# Fitting a nanobody to a DUF3574 protein

This site on a bacterial DUF3574 domain-containing protein poses a mixed chemical problem. A helix and nearby strands present hydrophobic side chains, while the adjoining loops offer acids and exposed backbone. A binder has to cover the greasy surface while compensating any polar group it takes out of water. All structures and effects here are computed, not measured, with each outcome drawn from a comparison of predicted interfaces.

Target sequence: MREYDLYVPLTYNDGTPIEPEKLGRLKDRLLDAFGGLTFFPQRSEGHWKVGDVAFRDEIVILRVLTADQARARRFFRSLKEELKRELRQEEILIVEKKAQVI

Starting nanobody: DVQLQESGGGLVQAGGSLRLSCAASGSLNSNYLVGWWRQAPGKEREFVARIGSGGTTFLADSVKGRFTISIDSAENTLALQMNRLKPEDTAVYYCFAGNFYAYWGQGTQVTVSS

Predicted starting complex, target first:
């Protein structure tokens, strides 16, 4: 199993809220592609230095578990580029981890 | 679920003031980005103001210096103080609380006459 954590900003870089409909469609795409997701509703503040990803204070996490790593990597690589354009971000952080379901 | 109810809208002359309130049935805690949006007839809904983490306020350029947003956590209410109102501020004003689940109030009409 692989776990994918998608770090999603709730605002554009100027602080303007991202339209809720865009965030809803993103959630629906993950549900359609993977059949489920875990949403971490608490807004997070953290310092990340992976490429050009900067410190953010209006970020939430969407988590997906899947056994199909090859398909998931293709999906998330494509999604990352779409989200960079749609959310006007220079970078979108997606973290892949190995997971064991007991 | 969060249920939101706006109040305080009405008719006001240009240059006047109104204070909108939004009562929430659930906690307006740090899990939600909270704020105000508005929609004028024939236009898309647009952002007005929000409160960020730590209490910092963000306002749309069109209302900076005229509007103030605040939250009363003890009464679980969000307020929008609107000063020096202009006819272009005429709209339905919506209270919003969201993360990936969006909760909207039913809206309150603000009409600014010249």

Numbering runs sequentially along each chain and follows no antibody scheme. Target residues are labelled as such, and all others belong to the binder. Each step applies swaps to the best design so far, called the reference.

## CDR1 at the edge of the site

With Y32K, predicted binding comes out weaker than for the starting design, which remains the reference. Y32 only grazes target R43, yet the lysine variant cannot be placed reliably. A positive charge near that arginine may be unwelcome, but so faint a contact explains little.

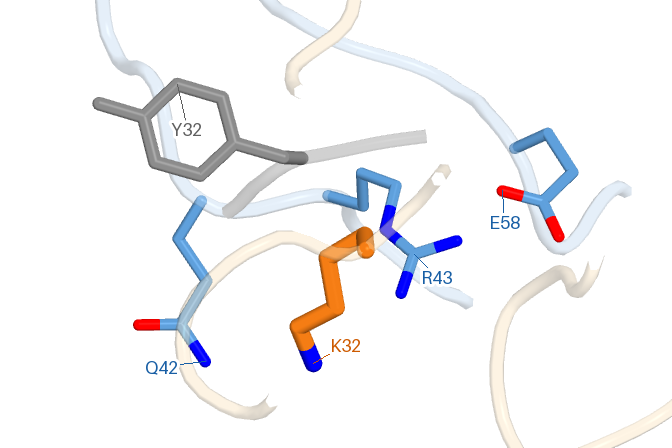
Y32K laid onto the earlier pose near target Q42, R43 and E58, with the old side chain gray, the new one orange and target residues blue. Dashes in these pictures mark polar contacts in a single prediction; the text goes by what most predictions agree on, which may be fewer bonds.

## CDR3 and its neighbouring loops

The F58H and G98L variant is predicted to associate more readily than the reference. In CDR2, H58 keeps the phenylalanine's contact with target G15 and adds a hydrogen bond to the backbone of target D14. In CDR3, L98 reaches target L10 and L23, where glycine made no lasting contact. Elsewhere, F96 shifts from target P20 to P17, and F100 leaves target V8. Both swaps suit their surroundings, so neither can claim the gain alone, and both are carried forward.

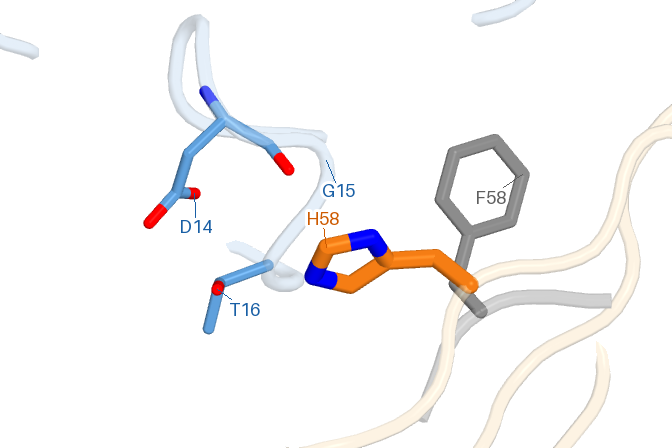
F58H beside target D14, G15 and T16.

Pairing F96G with Y101I gives a large loss in predicted affinity. F96 rested on target P17, and Y101 on target K27 and F39. With both rings gone, no dependable pose emerges. Lost aromatic packing is a plausible cause, though the two effects cannot be separated.

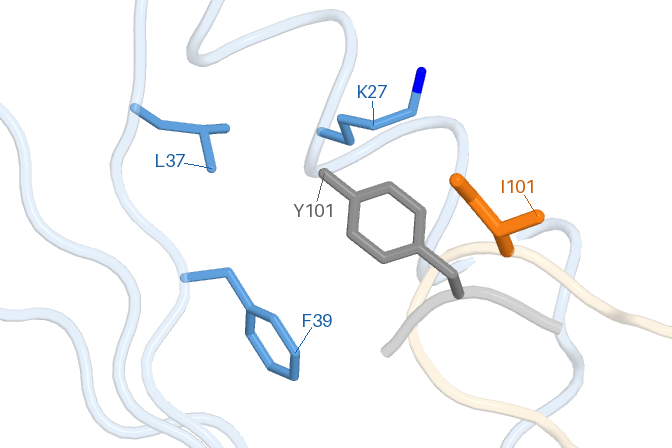
Y101I laid onto the earlier pose, with target K27, L37 and F39.

With N31V and L98T, modelled binding comes out far weaker. N31 lay against target P41 and L98 against target L10 and L23, whereas the variant's placement is uncertain. Threonine is shorter and more polar than leucine and probably covers those leucines poorly, although N31V may also contribute.

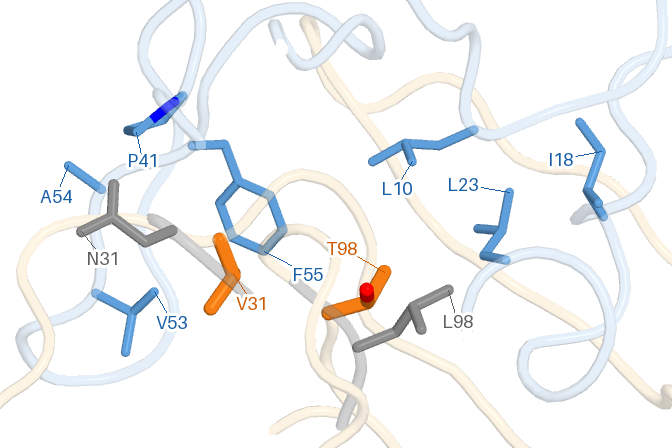
N31V and L98T, with target residues including L10, L23 and P41.

The S53D and F100Y variant is expected to associate far less readily. S53 touched target S44, while F100 sat among target L23, K27, F39 and L62. The variant has no trustworthy pose. Tyrosine may be bringing a hydroxyl into a greasy pocket, or aspartate may be repelled by the target's nearby acids. The reference still carries only F58H and G98L.

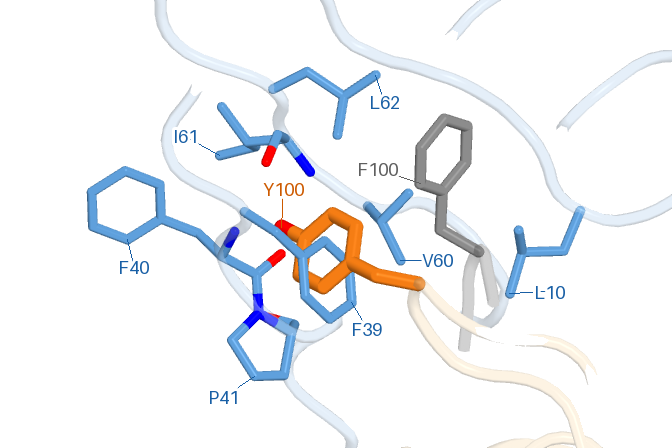
F100Y laid onto the earlier pose near target F39, V60 and L62.

## CDR2 and the target's acidic loop

G52N yields essentially no change in computed affinity. Glycine only brushed target E58, and asparagine forms a hydrogen bond to it. An exposed hydrogen bond often just repays the cost of displacing water, which may be the case here. The reference stays as it is.

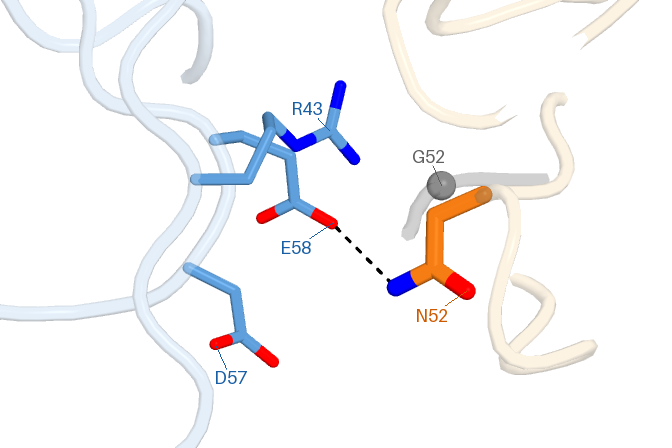
G52N beside target R43, D57 and E58.

With G52N and G54K together, predicted binding comes out stronger. N52 again bonds to target E58. Position 54 previously had no stable partner, but lysine lies against target D57 and forms a salt bridge with it. Since G52N alone was neutral, the gain points to the lysine, at least in the company of N52. Both swaps join the reference.

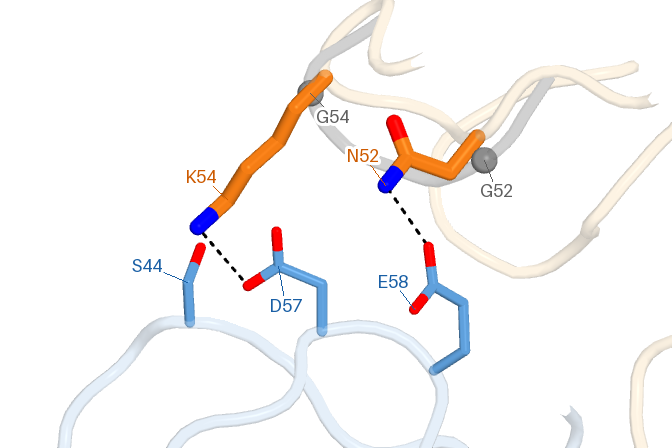
G52N and G54K with target S44, D57 and E58.

## Around target P17 and L10

The R50G and F96W variant is predicted to associate far less readily. R50 bonded to the backbone of target G15, lay across target G15 and P17, and paired its charge with target E58. Glycine has no side chain to do this work, and tryptophan may be too bulky where F96 met target P17. Either could explain why the variant finds no convincing pose.

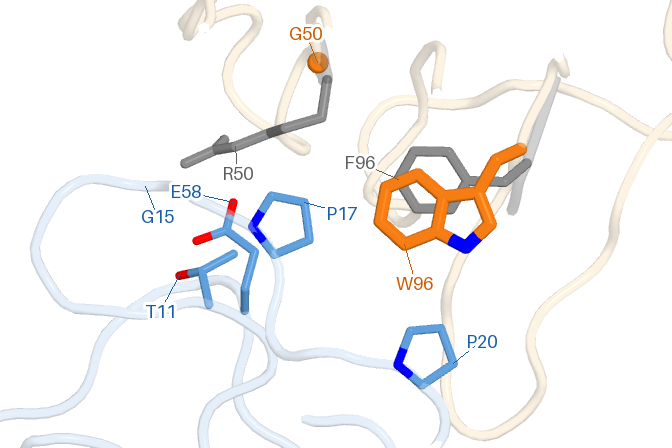
R50G and F96W with target T11, G15, P17, P20 and E58.

Combining L33G with L98F brings a large loss in modelled affinity. L33 covered target P17, and L98 met target L10 and L23, but the new complex is too uncertain to read. Glycine may leave a gap, while a rigid phenyl ring may not fit where leucine did.

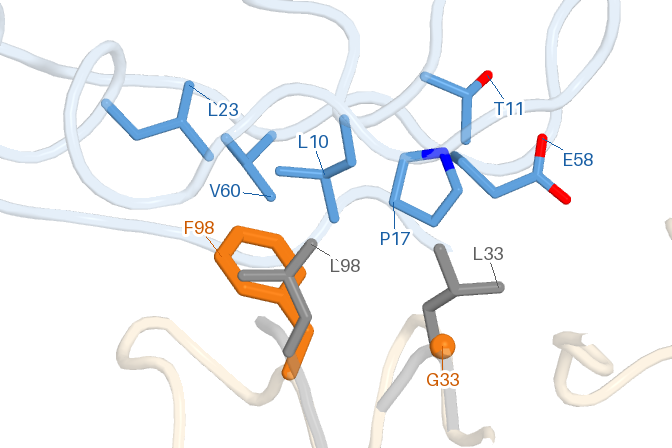
L33G and L98F laid onto the earlier pose near target L10, P17 and L23.

With R50K and L98S, computed binding comes out far weaker. K50 keeps the salt bridge to target E58 and touches target T11, G15 and P17, but loses arginine's backbone hydrogen bond. S98 merely skims target L10 and no longer reaches target L23. W37 gains contact with target P17, while H58 loses a hydrogen bond that it makes to target T16 in the reference. Preserving the charge is not enough to rescue this pair, and the reference stands.

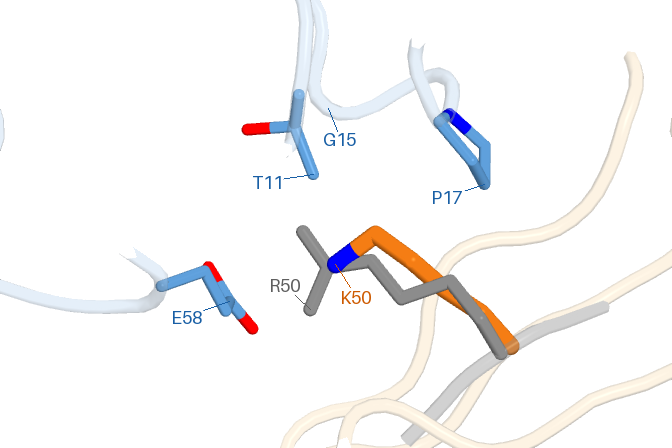
R50K with target T11, G15, P17 and E58.

## CDR3 and the target helix

The A102Y variant is predicted to associate far more readily. Alanine touched only target P20. Tyrosine keeps that contact, extends to target L23 and hydrogen bonds to the backbone of target I18, while F100 picks up target L26. Tyrosine appears to suit this boundary between helix and loop because it offers a ring to the hydrophobic surface and a hydroxyl to the backbone. This swap acts alone, so it earns the credit, and it enters the reference.

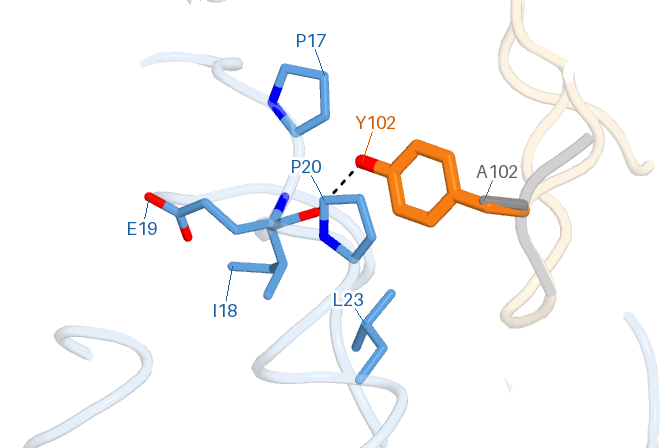
A102Y near target I18, P20 and L23.

Y102R produces a large loss in predicted affinity. The tyrosine engaged target I18, P20 and L23, whereas the arginine variant cannot be positioned with confidence. Arginine is also long and can donate hydrogen bonds, so the result suggests that the ring's shape and hydrophobicity matter.

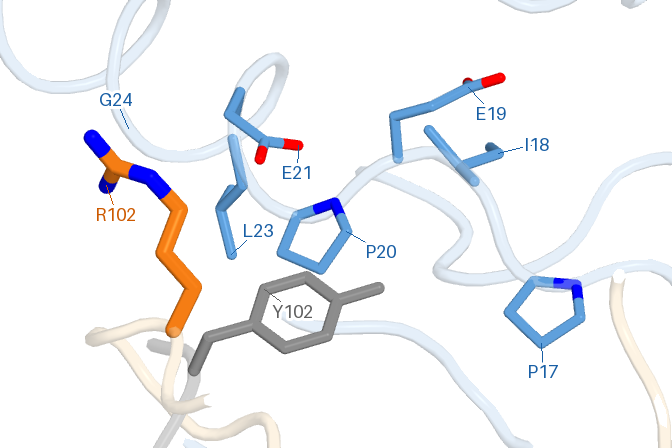
Y102R near target I18, E19, P20, E21 and L23.

With F100I and Y102A, modelled binding comes out far weaker. A102 falls back to touching only target P20. I100 still meets target L23, K27, F39 and L62, but misses target L26 and V60. Contacts also shift elsewhere, with gains at L33, N52 and L98 and losses at R50 and H58. Undoing A102Y could account for the drop by itself, so the cost of isoleucine is unclear. The reference keeps F100 and Y102.

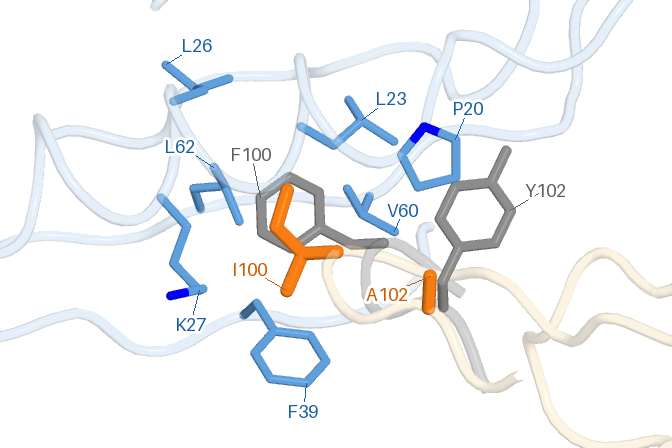
F100I and Y102A near target P20, L23, L26, F39 and V60.

## Along the target's L10–P17 loop and F39 strand

The S30T and L33M variant is expected to associate about as readily as the reference, and is not adopted. T30 gives up serine's faint touch on target Q42. M33 keeps leucine's contacts with target P17 and E58 and adds target L10 and T11, while F100 also reaches target L10. The wider contact brings no evident benefit, perhaps because leucine already covers what matters.

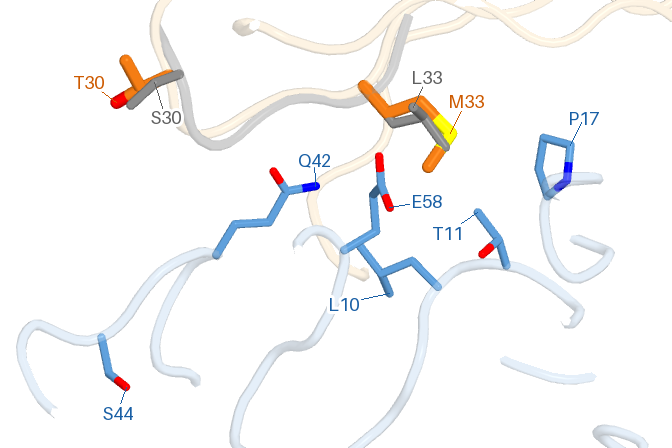
S30T and L33M near target L10, T11, P17, Q42 and E58.

F96Y together with F100L gives a loss in computed affinity. Y96 scarcely reaches target P17, which W37 now contacts and R50 no longer does. L100 holds on to target K27, F39 and L62 but loses target L23, L26 and V60. Like isoleucine, leucine seems to fill this pocket less fully than phenylalanine, though the added hydroxyl at 96 may share the blame.

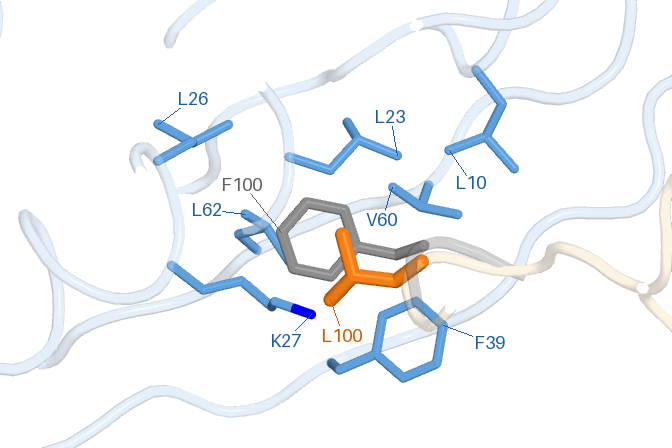
F100L among target L23, L26, K27, F39, V60 and L62.

With H58Q, predicted binding comes out about equal to the reference. Glutamine stays against target D14 and G15 but lacks histidine's hydrogen bonds to target T16 and the backbone of target D14. Those bonds therefore seem to add little, which hints, without proving it, that G98L supplied much of the earlier joint gain. H58 stays.

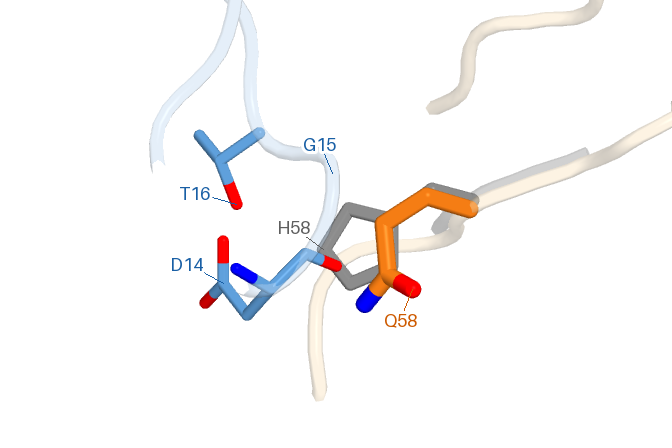
H58Q beside target D14, G15 and T16.

The S30P and L33I variant is modelled as associating about as readily as the reference, which is retained. P30 has no lasting contact where serine brushed target Q42. I33 trades target P17 for L10 and still touches target E58. Position 33 appears to accept several hydrophobic side chains of similar size.

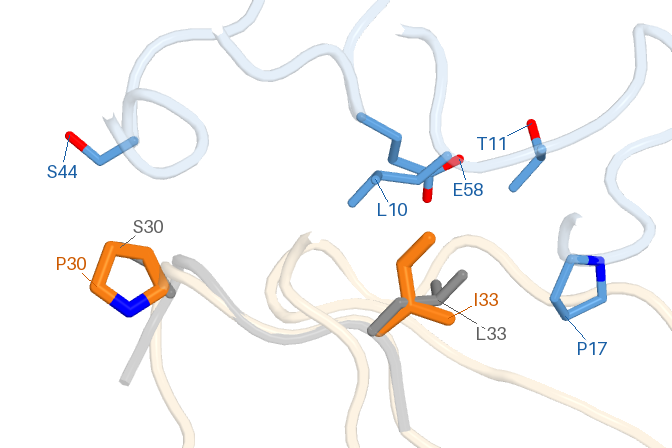
S30P and L33I with target L10, T11, P17, S44 and E58.

Pairing N99W with Y101M leads to a loss in predicted affinity. W99 extends asparagine's contact with target F39 to target F40 and P41. M101 keeps target K27 but loses the tyrosine's contact with target F39, and F96 leaves target P17. The added surface at 99 may not repay those losses, or the bulky tryptophan may itself disturb CDR3. Neither swap is kept.

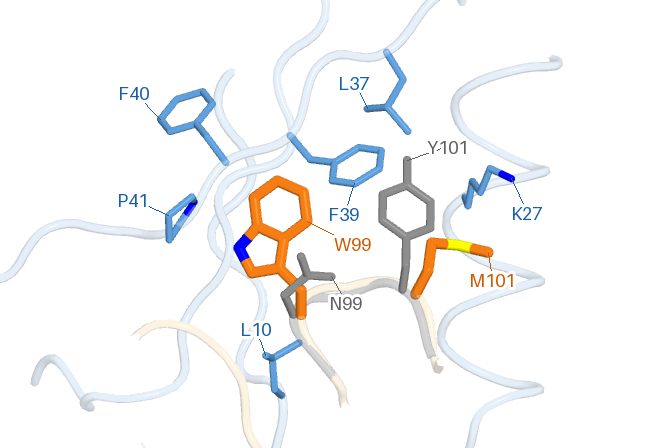
N99W and Y101M near target K27, F39, F40 and P41.

## The whole interface

The best design carries G52N, G54K, F58H, G98L and A102Y. Its interface is modelled with confidence, and its predicted binding is far stronger than that of the starting nanobody.

Final sequence: DVQLQESGGGLVQAGGSLRLSCAASGSLNSNYLVGWWRQAPGKEREFVARINSKGTTHLADSVKGRFTISIDSAENTLALQMNRLKPEDTAVYYCFALNFYYYWGQGTQVTVSS

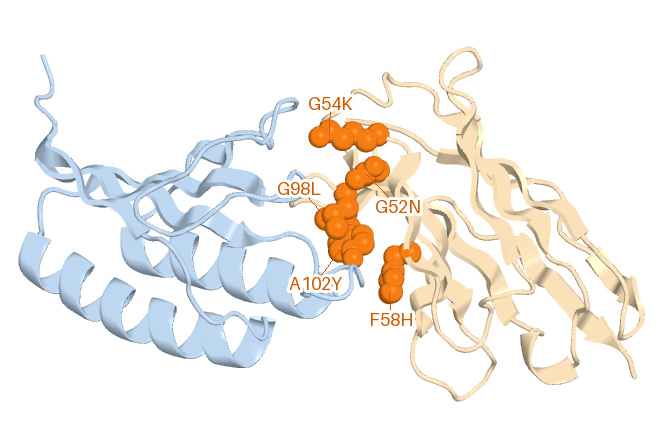
The final complex, with the target pale blue, the binder pale orange and the side chains that differ from the start as orange spheres.

The predictions favor a hydrophobic, largely aromatic CDR3. That means phenylalanine at 100 for the pocket between the target's helix and strands, leucine at 98 against target L10, and tyrosine at 102 to cover target P20 and L23 while bonding to the backbone of target I18. Y102 has the clearest support, because it was tested alone. Paired swaps also argue for keeping F96 on target P17 and Y101 on target K27 and F39.

In CDR2, the predictions favor positive charges facing the target's acids: arginine at 50 for target E58 and the backbone of target G15, and lysine at 54, alongside N52, for target D57. There is more freedom at 30, at 33 (leucine, isoleucine or methionine) and at 58 (histidine or glutamine).

They disfavor lysine at 32 and arginine or alanine at 102. With the caution that these swaps came in pairs, they also weigh against glycine at 33, 50 or 96, small polar or aromatic side chains at 98, and tyrosine or a smaller aliphatic side chain in place of F100.